Designing a minibinder against a Rhizobium BON domain protein

Our target is a BON domain-containing protein from Rhizobium, or possibly one domain of it: MFMSILPAGGIVGAQMAGLRAAVSSAIAYAAGLEDARISVTEDSGVIYLDGSAPSLRVLETAIGVARDIAGNAICNRIEPAY

The site centres on a helix rich in alanine and glycine, with part of another helix alongside. We start from this helical minibinder of 71 residues: SSEELFKAIEEVQAKIAAETMKAAKSGKSLEEIEKIMKKKAEKIDDPEAKEGFLMVFELLIPYLERKQKNQ

Predicted starting complex, target first:
């Protein structure tokens, strides 16, 4: 018998919303990302990074900040603008 | 509705994440940030909103500790 008792979607959603908020704010305030335009969204347990980065250094910094907080939940879709 | 409740929790979480990171960028120590944010959490009457508040803060503390020690 498969026993799967998941919390109501609200509890899991609140945990993911908190993770998204933490990643979004850390990126918004990170040194070196002032010229990046990065949006952070959540869908189905994955934190998506969208937007553009003007250099490889900016791109790597954004991914690094996000992964420091959310680890393997990060999916990078940031486009190089260089 | 429960959808409206989650939106309210999301708004609290986003605001607190921004306040935490803003305080860190302005040079406040982690100890000062903890003091300020725990005091704000005490003013929250709704236990679910309070838990959402503290969860975001707890996600950011290890990140901020690493930034202060390594960089």
């Amino acid at each position: 018998m498969f026993m799967s008792i998941l919390p109501a979607g609200g509890i899991v959603g609140a945990q993911m919303a908190g993770l998204r908020a933490a990643v979004s704010s850390a990126i918004a305030y990170a040194a070196g990302l002032e010229d990046a335009r990065i949006s952070v969204t959540e869908d189905s347990g994955v934190i998506y990074l969208d937007g553009s980065a003007p250099s490889l250094r900016v791109l790597e910094t954004a991914i690094g900040v996000a992964r420091d907080i959310a680890g393997n939940a990060i999916c990078n879709r940031i486009e190089p603008a260089y | 509705s429960s959808e409206e409740l989650f939106k309210a929790i999301e708004e609290v979480q986003a605001k607190i994440a921004a306040e935490t990171m803003k305080a860190a960028k302005s040079g406040k120590s982690l100890e000062e940030i903890e003091k300020i944010m725990k005091k704000k959490a005490e003013k929250i009457d709704d236990p679910e909103a309070k838990e959402g508040f503290l969860m975001v803060f707890e996600l950011l503390i290890p990140y901020l500790e690493r930034k202060q020690k390594n960089q």

The binder meets the site with helices 1 and 3. Each variant is made from the best design so far, which we call the working design, and compared with it. Nothing here is measured in a laboratory; structures and outcomes are both computed.

1. We begin with K22Y and V56F. In helix 1, Lys22 rests against the target's Tyr29, and in helix 3, Val56 covers the target's Gly18. The variant is predicted to engage the target far less strongly than the starting design. No reliable pose emerges. Phenylalanine may be too large for the close approach to glycine, though either substitution could be responsible.

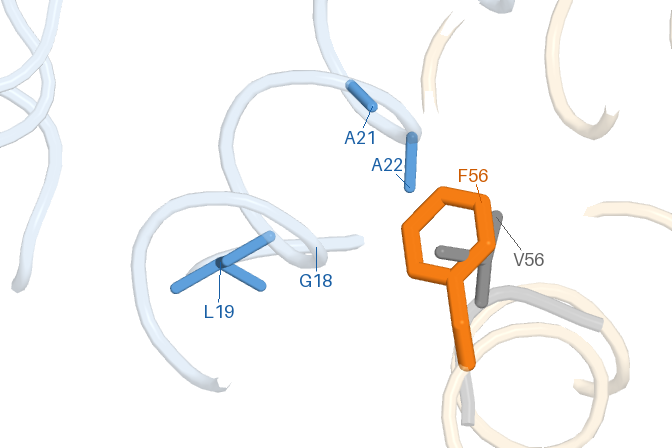
V56F is overlaid on the earlier pose, with the old side chain gray, the new one orange, and target Gly18, Leu19, Ala21 and Ala22 blue. Dashes in these pictures mark polar contacts in a single prediction; the description keeps to bonds found in a majority of the models.

2. Next come A17V, M55I and Y63F. The binder's Ala17 touches target Ala21, its Met55 touches target Gln15, and its Tyr63 lies across target Ala26, Val65, Asp68 and Ile69. Once these are introduced, the modelled interaction weakens sharply, and the binder's placement is uncertain. The changes look conservative, but valine and isoleucine branch near the backbone and could crowd closely packed helices.

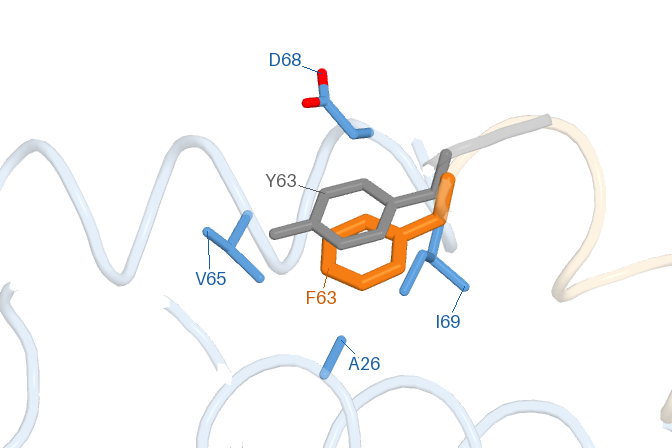
Y63F is shown with target Ala26, Val65, Asp68 and Ile69.

3. Now take Q13R, K25R and R66T. Gln13 hydrogen-bonds to the target backbone at Ala14 and Gly18, Lys25 leans on target Tyr29, and Arg66 bonds to the backbone of target Asp68. In predicted binding, the advantage goes to the working design by a wide margin. With no dependable pose, we can only suspect that altered side-chain lengths disrupt those backbone bonds.

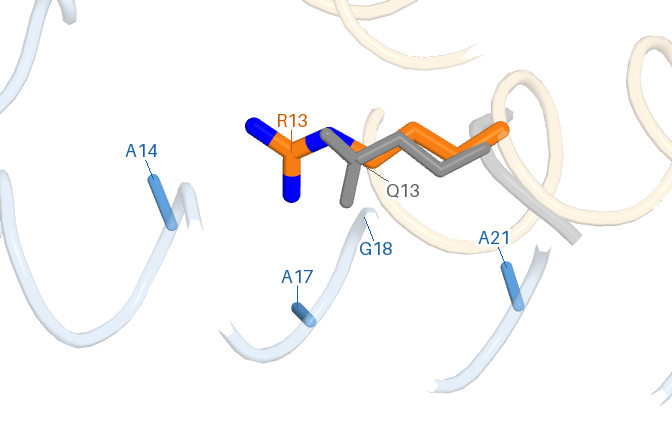
Q13R is shown with target Ala14, Ala17, Gly18 and Ala21.

4. Here we pair I9L with Y63N. Ile9 only grazes target Ala14, while Tyr63 covers the largely nonpolar patch around target Val65 and Ile69. With these substitutions, the binder is expected to hold the target much less firmly. Its new contacts are unresolved, but a small, polar asparagine would probably replace little of the ring's packing.

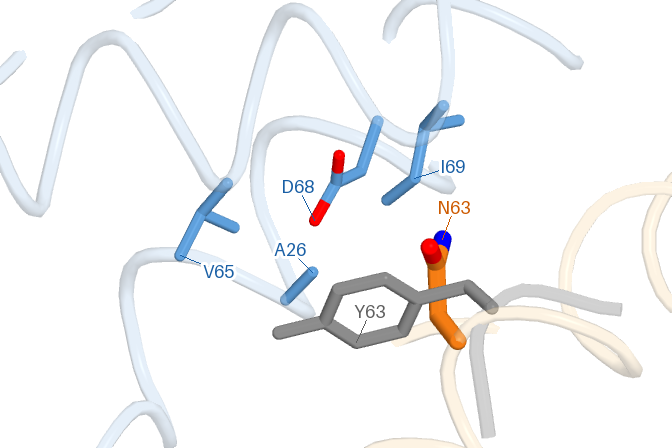
Y63N is overlaid on the earlier pose beside target Ala26, Val65, Asp68 and Ile69.

5. Consider E10D and L59N. Glu10 lies against target Ala17, and Leu59, in helix 3, fits against target Leu19 and Ala22. After the change, predicted affinity is far lower, and the complex has no trustworthy arrangement. A plausible cost is burying asparagine's amide against hydrocarbon side chains that cannot hydrogen-bond to it.

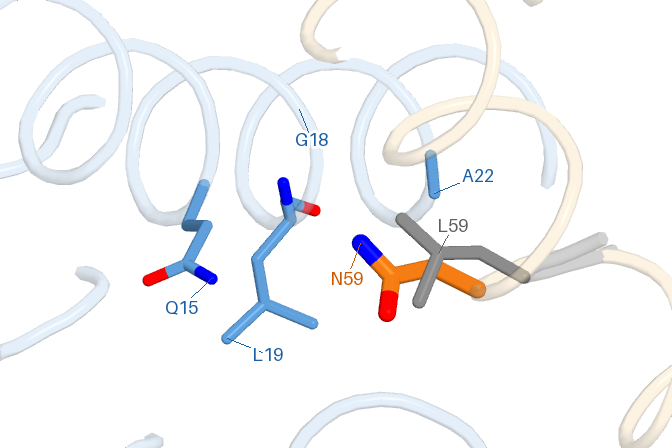
L59N is shown with target Gln15, Gly18, Leu19 and Ala22.

6. E10V, A17G and K25E all fall in helix 1, where the old residues meet the target's Ala17, Ala21 and Tyr29, respectively. This variant is computed to engage the target far less strongly than the working design. Val10 now merely brushes target Ala17, Gly17 target Ser25, and Glu25 target Tyr29. Packing thins along the helix, and glycine may also make the helix less stable.

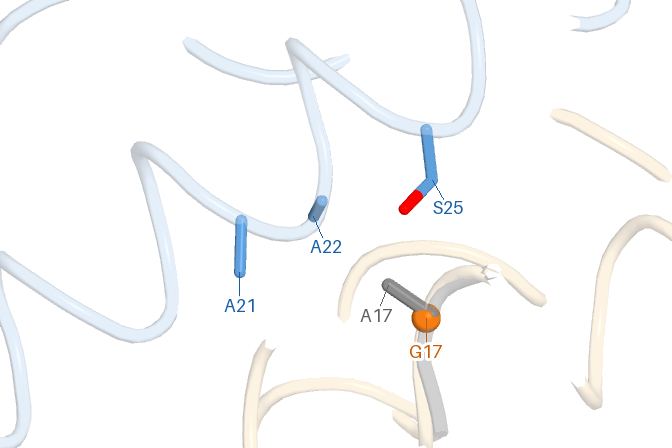
A17G is shown with target Ala21, Ala22 and Ser25.

7. We turn to F6Y, M21L and M55N. Phe6 skims target Gly9 and Gly10, Met21 nestles among target Ser25, Ala26 and Tyr29, and Met55 meets target Gln15. Once these are introduced, the predicted interaction weakens. Tyr6 settles on target Ala14, Leu21 keeps methionine's partners, and the binder's Glu10 gains a salt bridge to target Arg20. However, Asn55 hardly reaches Gln15, and the binder's Lys25 and Leu59 lose their packing with target Tyr29 and Ala22. Those losses seem to outweigh the gains.

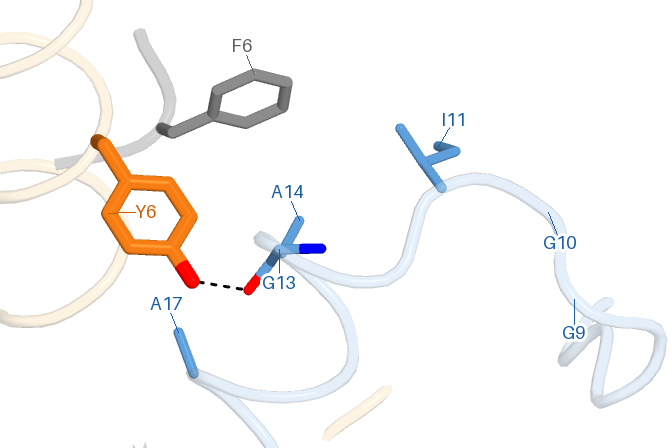
F6Y is shown with target Gly9, Gly10, Gly13 and Ala14.

8. This variant combines M21K, L60F and Y63A. Met21 and Tyr63 both contact target Ala26 and its surroundings, while Leu60 sits on target Ala22. With these changes, the modelled binder holds the target far less firmly and finds no convincing position. Burying a charge, adding bulk and removing a ring could each hurt, and we cannot separate them.

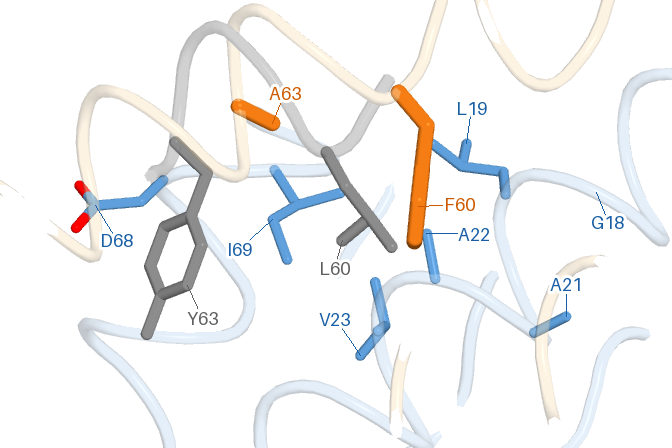
Y63A and L60F are overlaid on the earlier pose near target Leu19, Ala22, Asp68 and Ile69.

9. Now we have A18W, K25M and Y63S. The backbone of Ala18 hydrogen-bonds to target Ser25, Lys25 flanks target Tyr29, and Tyr63 spans the patch around target Val65. After these substitutions, computed affinity is much lower. The pose is too uncertain to read, but tryptophan may not fit between the helices, and serine would likely leave the patch uncovered.

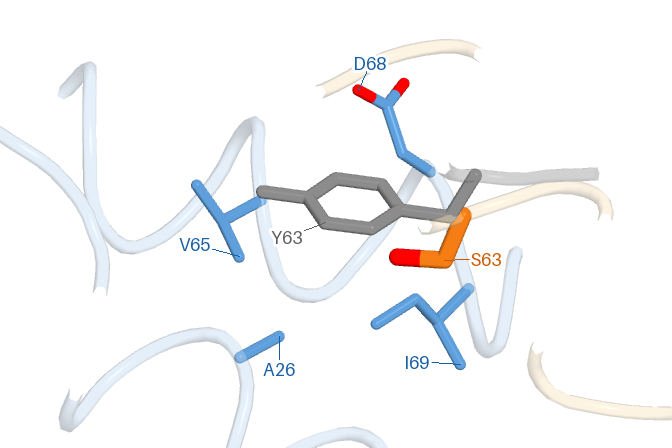
Y63S is overlaid on the earlier pose beside target Ala26, Val65, Asp68 and Ile69.

10. A18S and R66P replace residues that hydrogen-bond to the target's Ser25 and Asp68, respectively. For predicted binding, the working design has a large advantage, and the variant cannot be placed with confidence. Proline is the natural suspect, since it removes arginine's bonding group and tends to break helices, but it is not tested alone.

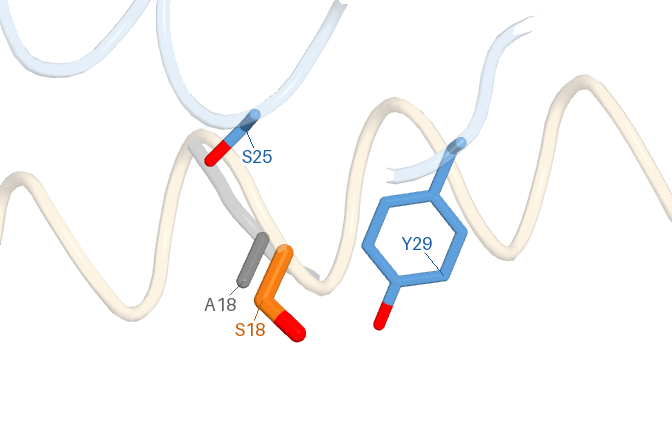
A18S is overlaid on the earlier pose beside target Ser25 and Tyr29.

11. Next are E19D in helix 1 and P62N in helix 3. Neither old residue is in steady contact with the target. The variant is predicted to engage the target more strongly than the working design, so both substitutions carry forward. The new residues make no steady contact either, leaving the gain unexplained by contacts. Perhaps removing proline steadies the helix beside the binder's Tyr63.

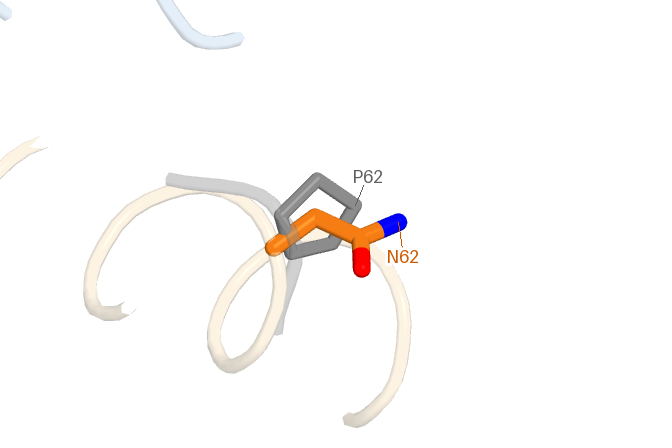
P62N is shown, with no target residue near enough to draw.

12. On that background we make A14M and Y63N. The binder's Ala14 lightly touches target Ala21 and Ser25, and its Tyr63 still covers the same patch. Once the pair is introduced, the computed interaction weakens greatly, with no reliable pose. This echoes the earlier Y63N variant, although methionine could also be crowding the interface.

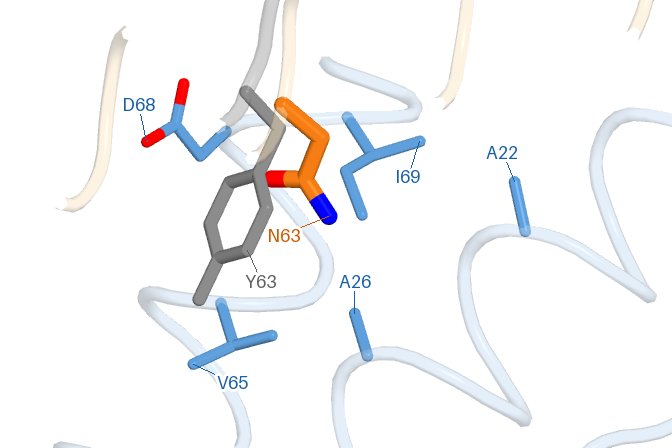
Y63N is overlaid on the earlier pose near target Ala22, Ala26, Val65, Asp68 and Ile69.

13. Take S2P, A18T and E42A. Ser2, at the start of helix 1, and Glu42, in helix 2, have no lasting target contact; Ala18 has its backbone bond to target Ser25. In predicted binding, the advantage goes to the variant, which becomes the working design. Thr18 grazes target Ser25 and Tyr29, and the backbone bond to Ser25 now comes from the binder's Ala17. A small shift in fit may help, but so might the distant substitutions.

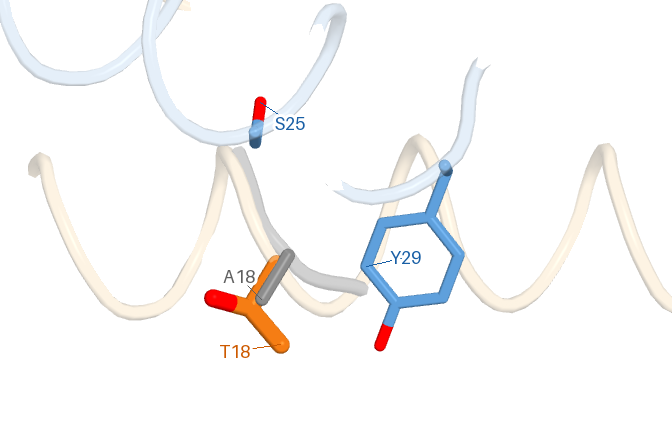
A18T is shown with target Ser25 and Tyr29.

14. Now consider A14V and Y63W. The binder's Ala14 just reaches target Ala21, and its Tyr63 rests on target Ala26, Val65, Asp68 and Ile69. With this pair, the binder is expected to hold the target less firmly. Val14 brushes target Arg20 and Ala21, and Trp63 keeps tyrosine's partners, but the binder's Arg66 loses a salt bridge that the working design makes to Asp68. The larger ring may disturb that neighbouring pair.

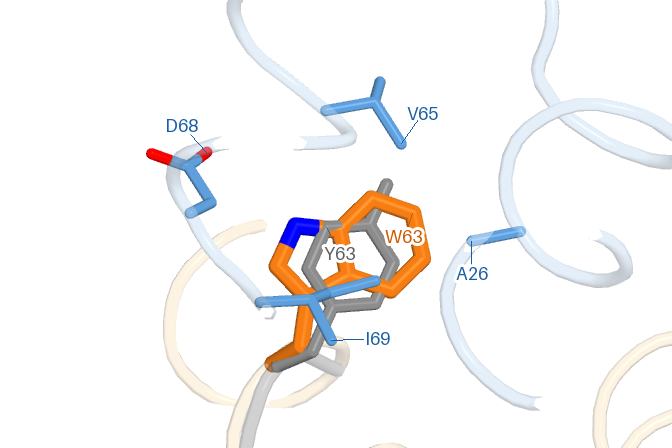
Y63W is shown with target Ala26, Val65, Asp68 and Ile69.

15. Here the substitutions are K25F and V56R. Lys25 lies along target Tyr29, and Val56 faces target Gly18. After the change, predicted affinity is far lower, and no clear binding arrangement appears. As with V56F, a large side chain at position 56 may keep the helices apart, though neither variant isolates that effect.

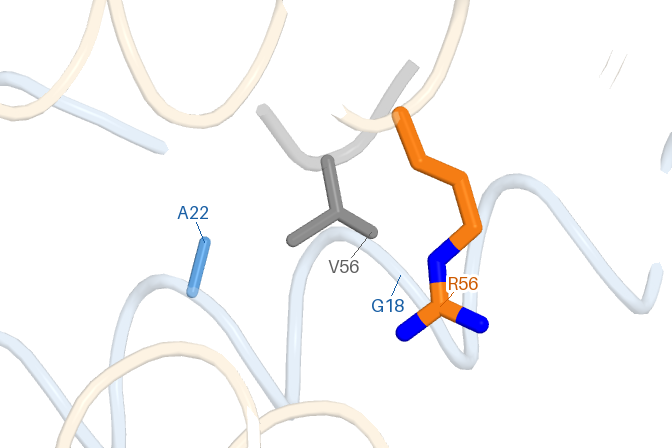
V56R is overlaid on the earlier pose beside target Gly18 and Ala22.

16. We move to E10R and Q13H. Glu10 by now only skims target Ala17, while Gln13 bonds to the target backbone at Ala14 and Gly18. The variant is modelled as engaging the target far less strongly than the working design. Arg10 remains a glancing contact; His13 keeps the bond and packing at Gly18 but loses the bond to Ala14. Glutamine's flexible amide probably bridges these backbone groups better than a rigid ring, although the charge reversal may contribute.

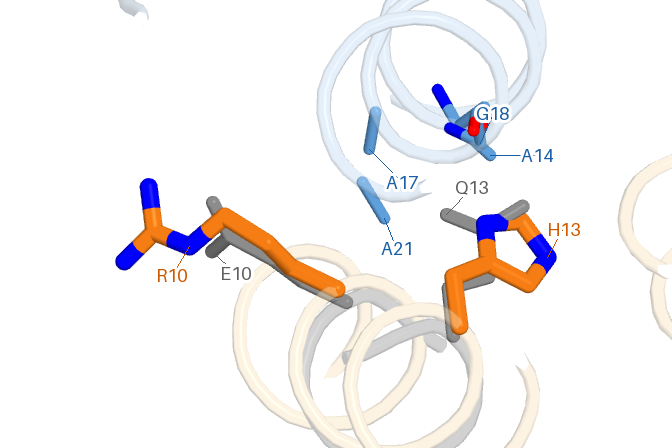
Q13H and E10R are shown with target Ala14, Ala17, Gly18 and Ala21.

17. E10V and K15I both lie in helix 1. Glu10 has its light touch on target Ala17, and Lys15 has no steady target partner. After these substitutions, predicted affinity is higher, and both are kept. Val10 still only grazes Ala17, and Ile15 makes no steady contact. Elsewhere, the binder's Leu5, Glu48 and Val56 gain packing with target Leu6, Ser4 and Ala22, respectively, while its Phe6 comes off target Ala17. The benefit therefore looks indirect, perhaps a resettling of the binder. E10V also appeared in variant 6, which suggests its companions there caused that loss.

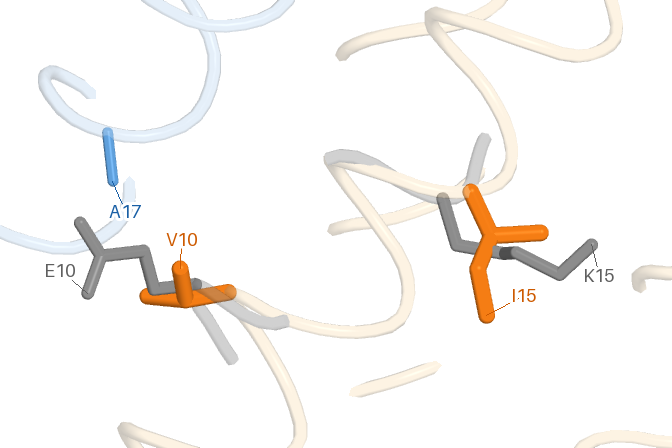
E10V and K15I are shown with target Ala17.

That variant is the best overall, predicted to bind far better than the starting design. It carries S2P, E10V, K15I, A18T, E19D, E42A and P62N: SPEELFKAIVEVQAIIATDTMKAAKSGKSLEEIEKIMKKKAAKIDDPEAKEGFLMVFELLINYLERKQKNQ

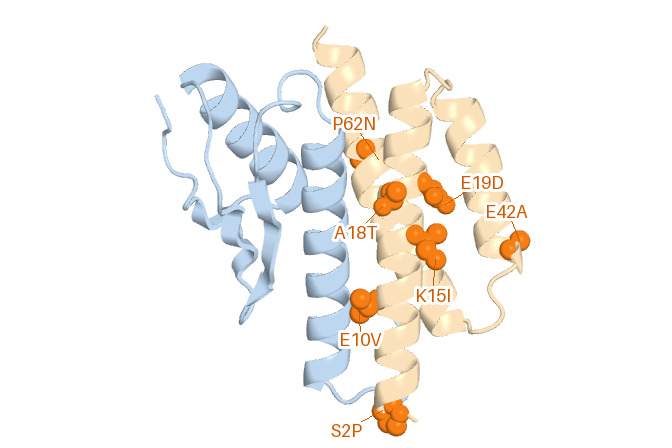
The whole final complex has the target in pale blue and the binder in pale orange, with side chains that differ from the start as orange spheres.

So what does this target want? The predictions favor a close, mostly nonpolar fit against its small side chains. In the confidently modelled final interface, helix 1 places a small Ala17 on target Ala21 and a flexible Met21 among target Ser25, Ala26 and Tyr29. Helix 3 lays Met55, Val56, Leu59 and Leu60 along the target's Gln15, Gly18, Leu19 and Ala22, and spreads the ring of Tyr63 over target Ala26, Val65, Asp68 and Ile69. At one end, the binder's Leu5 meets the target loop at Ile5 and Leu6, and its Phe6 covers target Gly13 and Ala14.

Around that core, the predictions favor polar side chains with suitable reach: Gln13 for the target backbone, Glu48 for target Ser4, and Arg66 for target Asp68. The binder's long Lys22 and Lys25 lie against target Tyr29, with Lys25 also forming a salt bridge to target Glu34.

Because substitutions always come in groups, the cautions are inferences. The predictions argue against bulk at binder position 56, small polar residues at 55 and 59, glycine or proline within the contact helices, and replacing Gln13 or Tyr63. They favor keeping the central contacts intact and making changes at positions that touch the target lightly or not at all.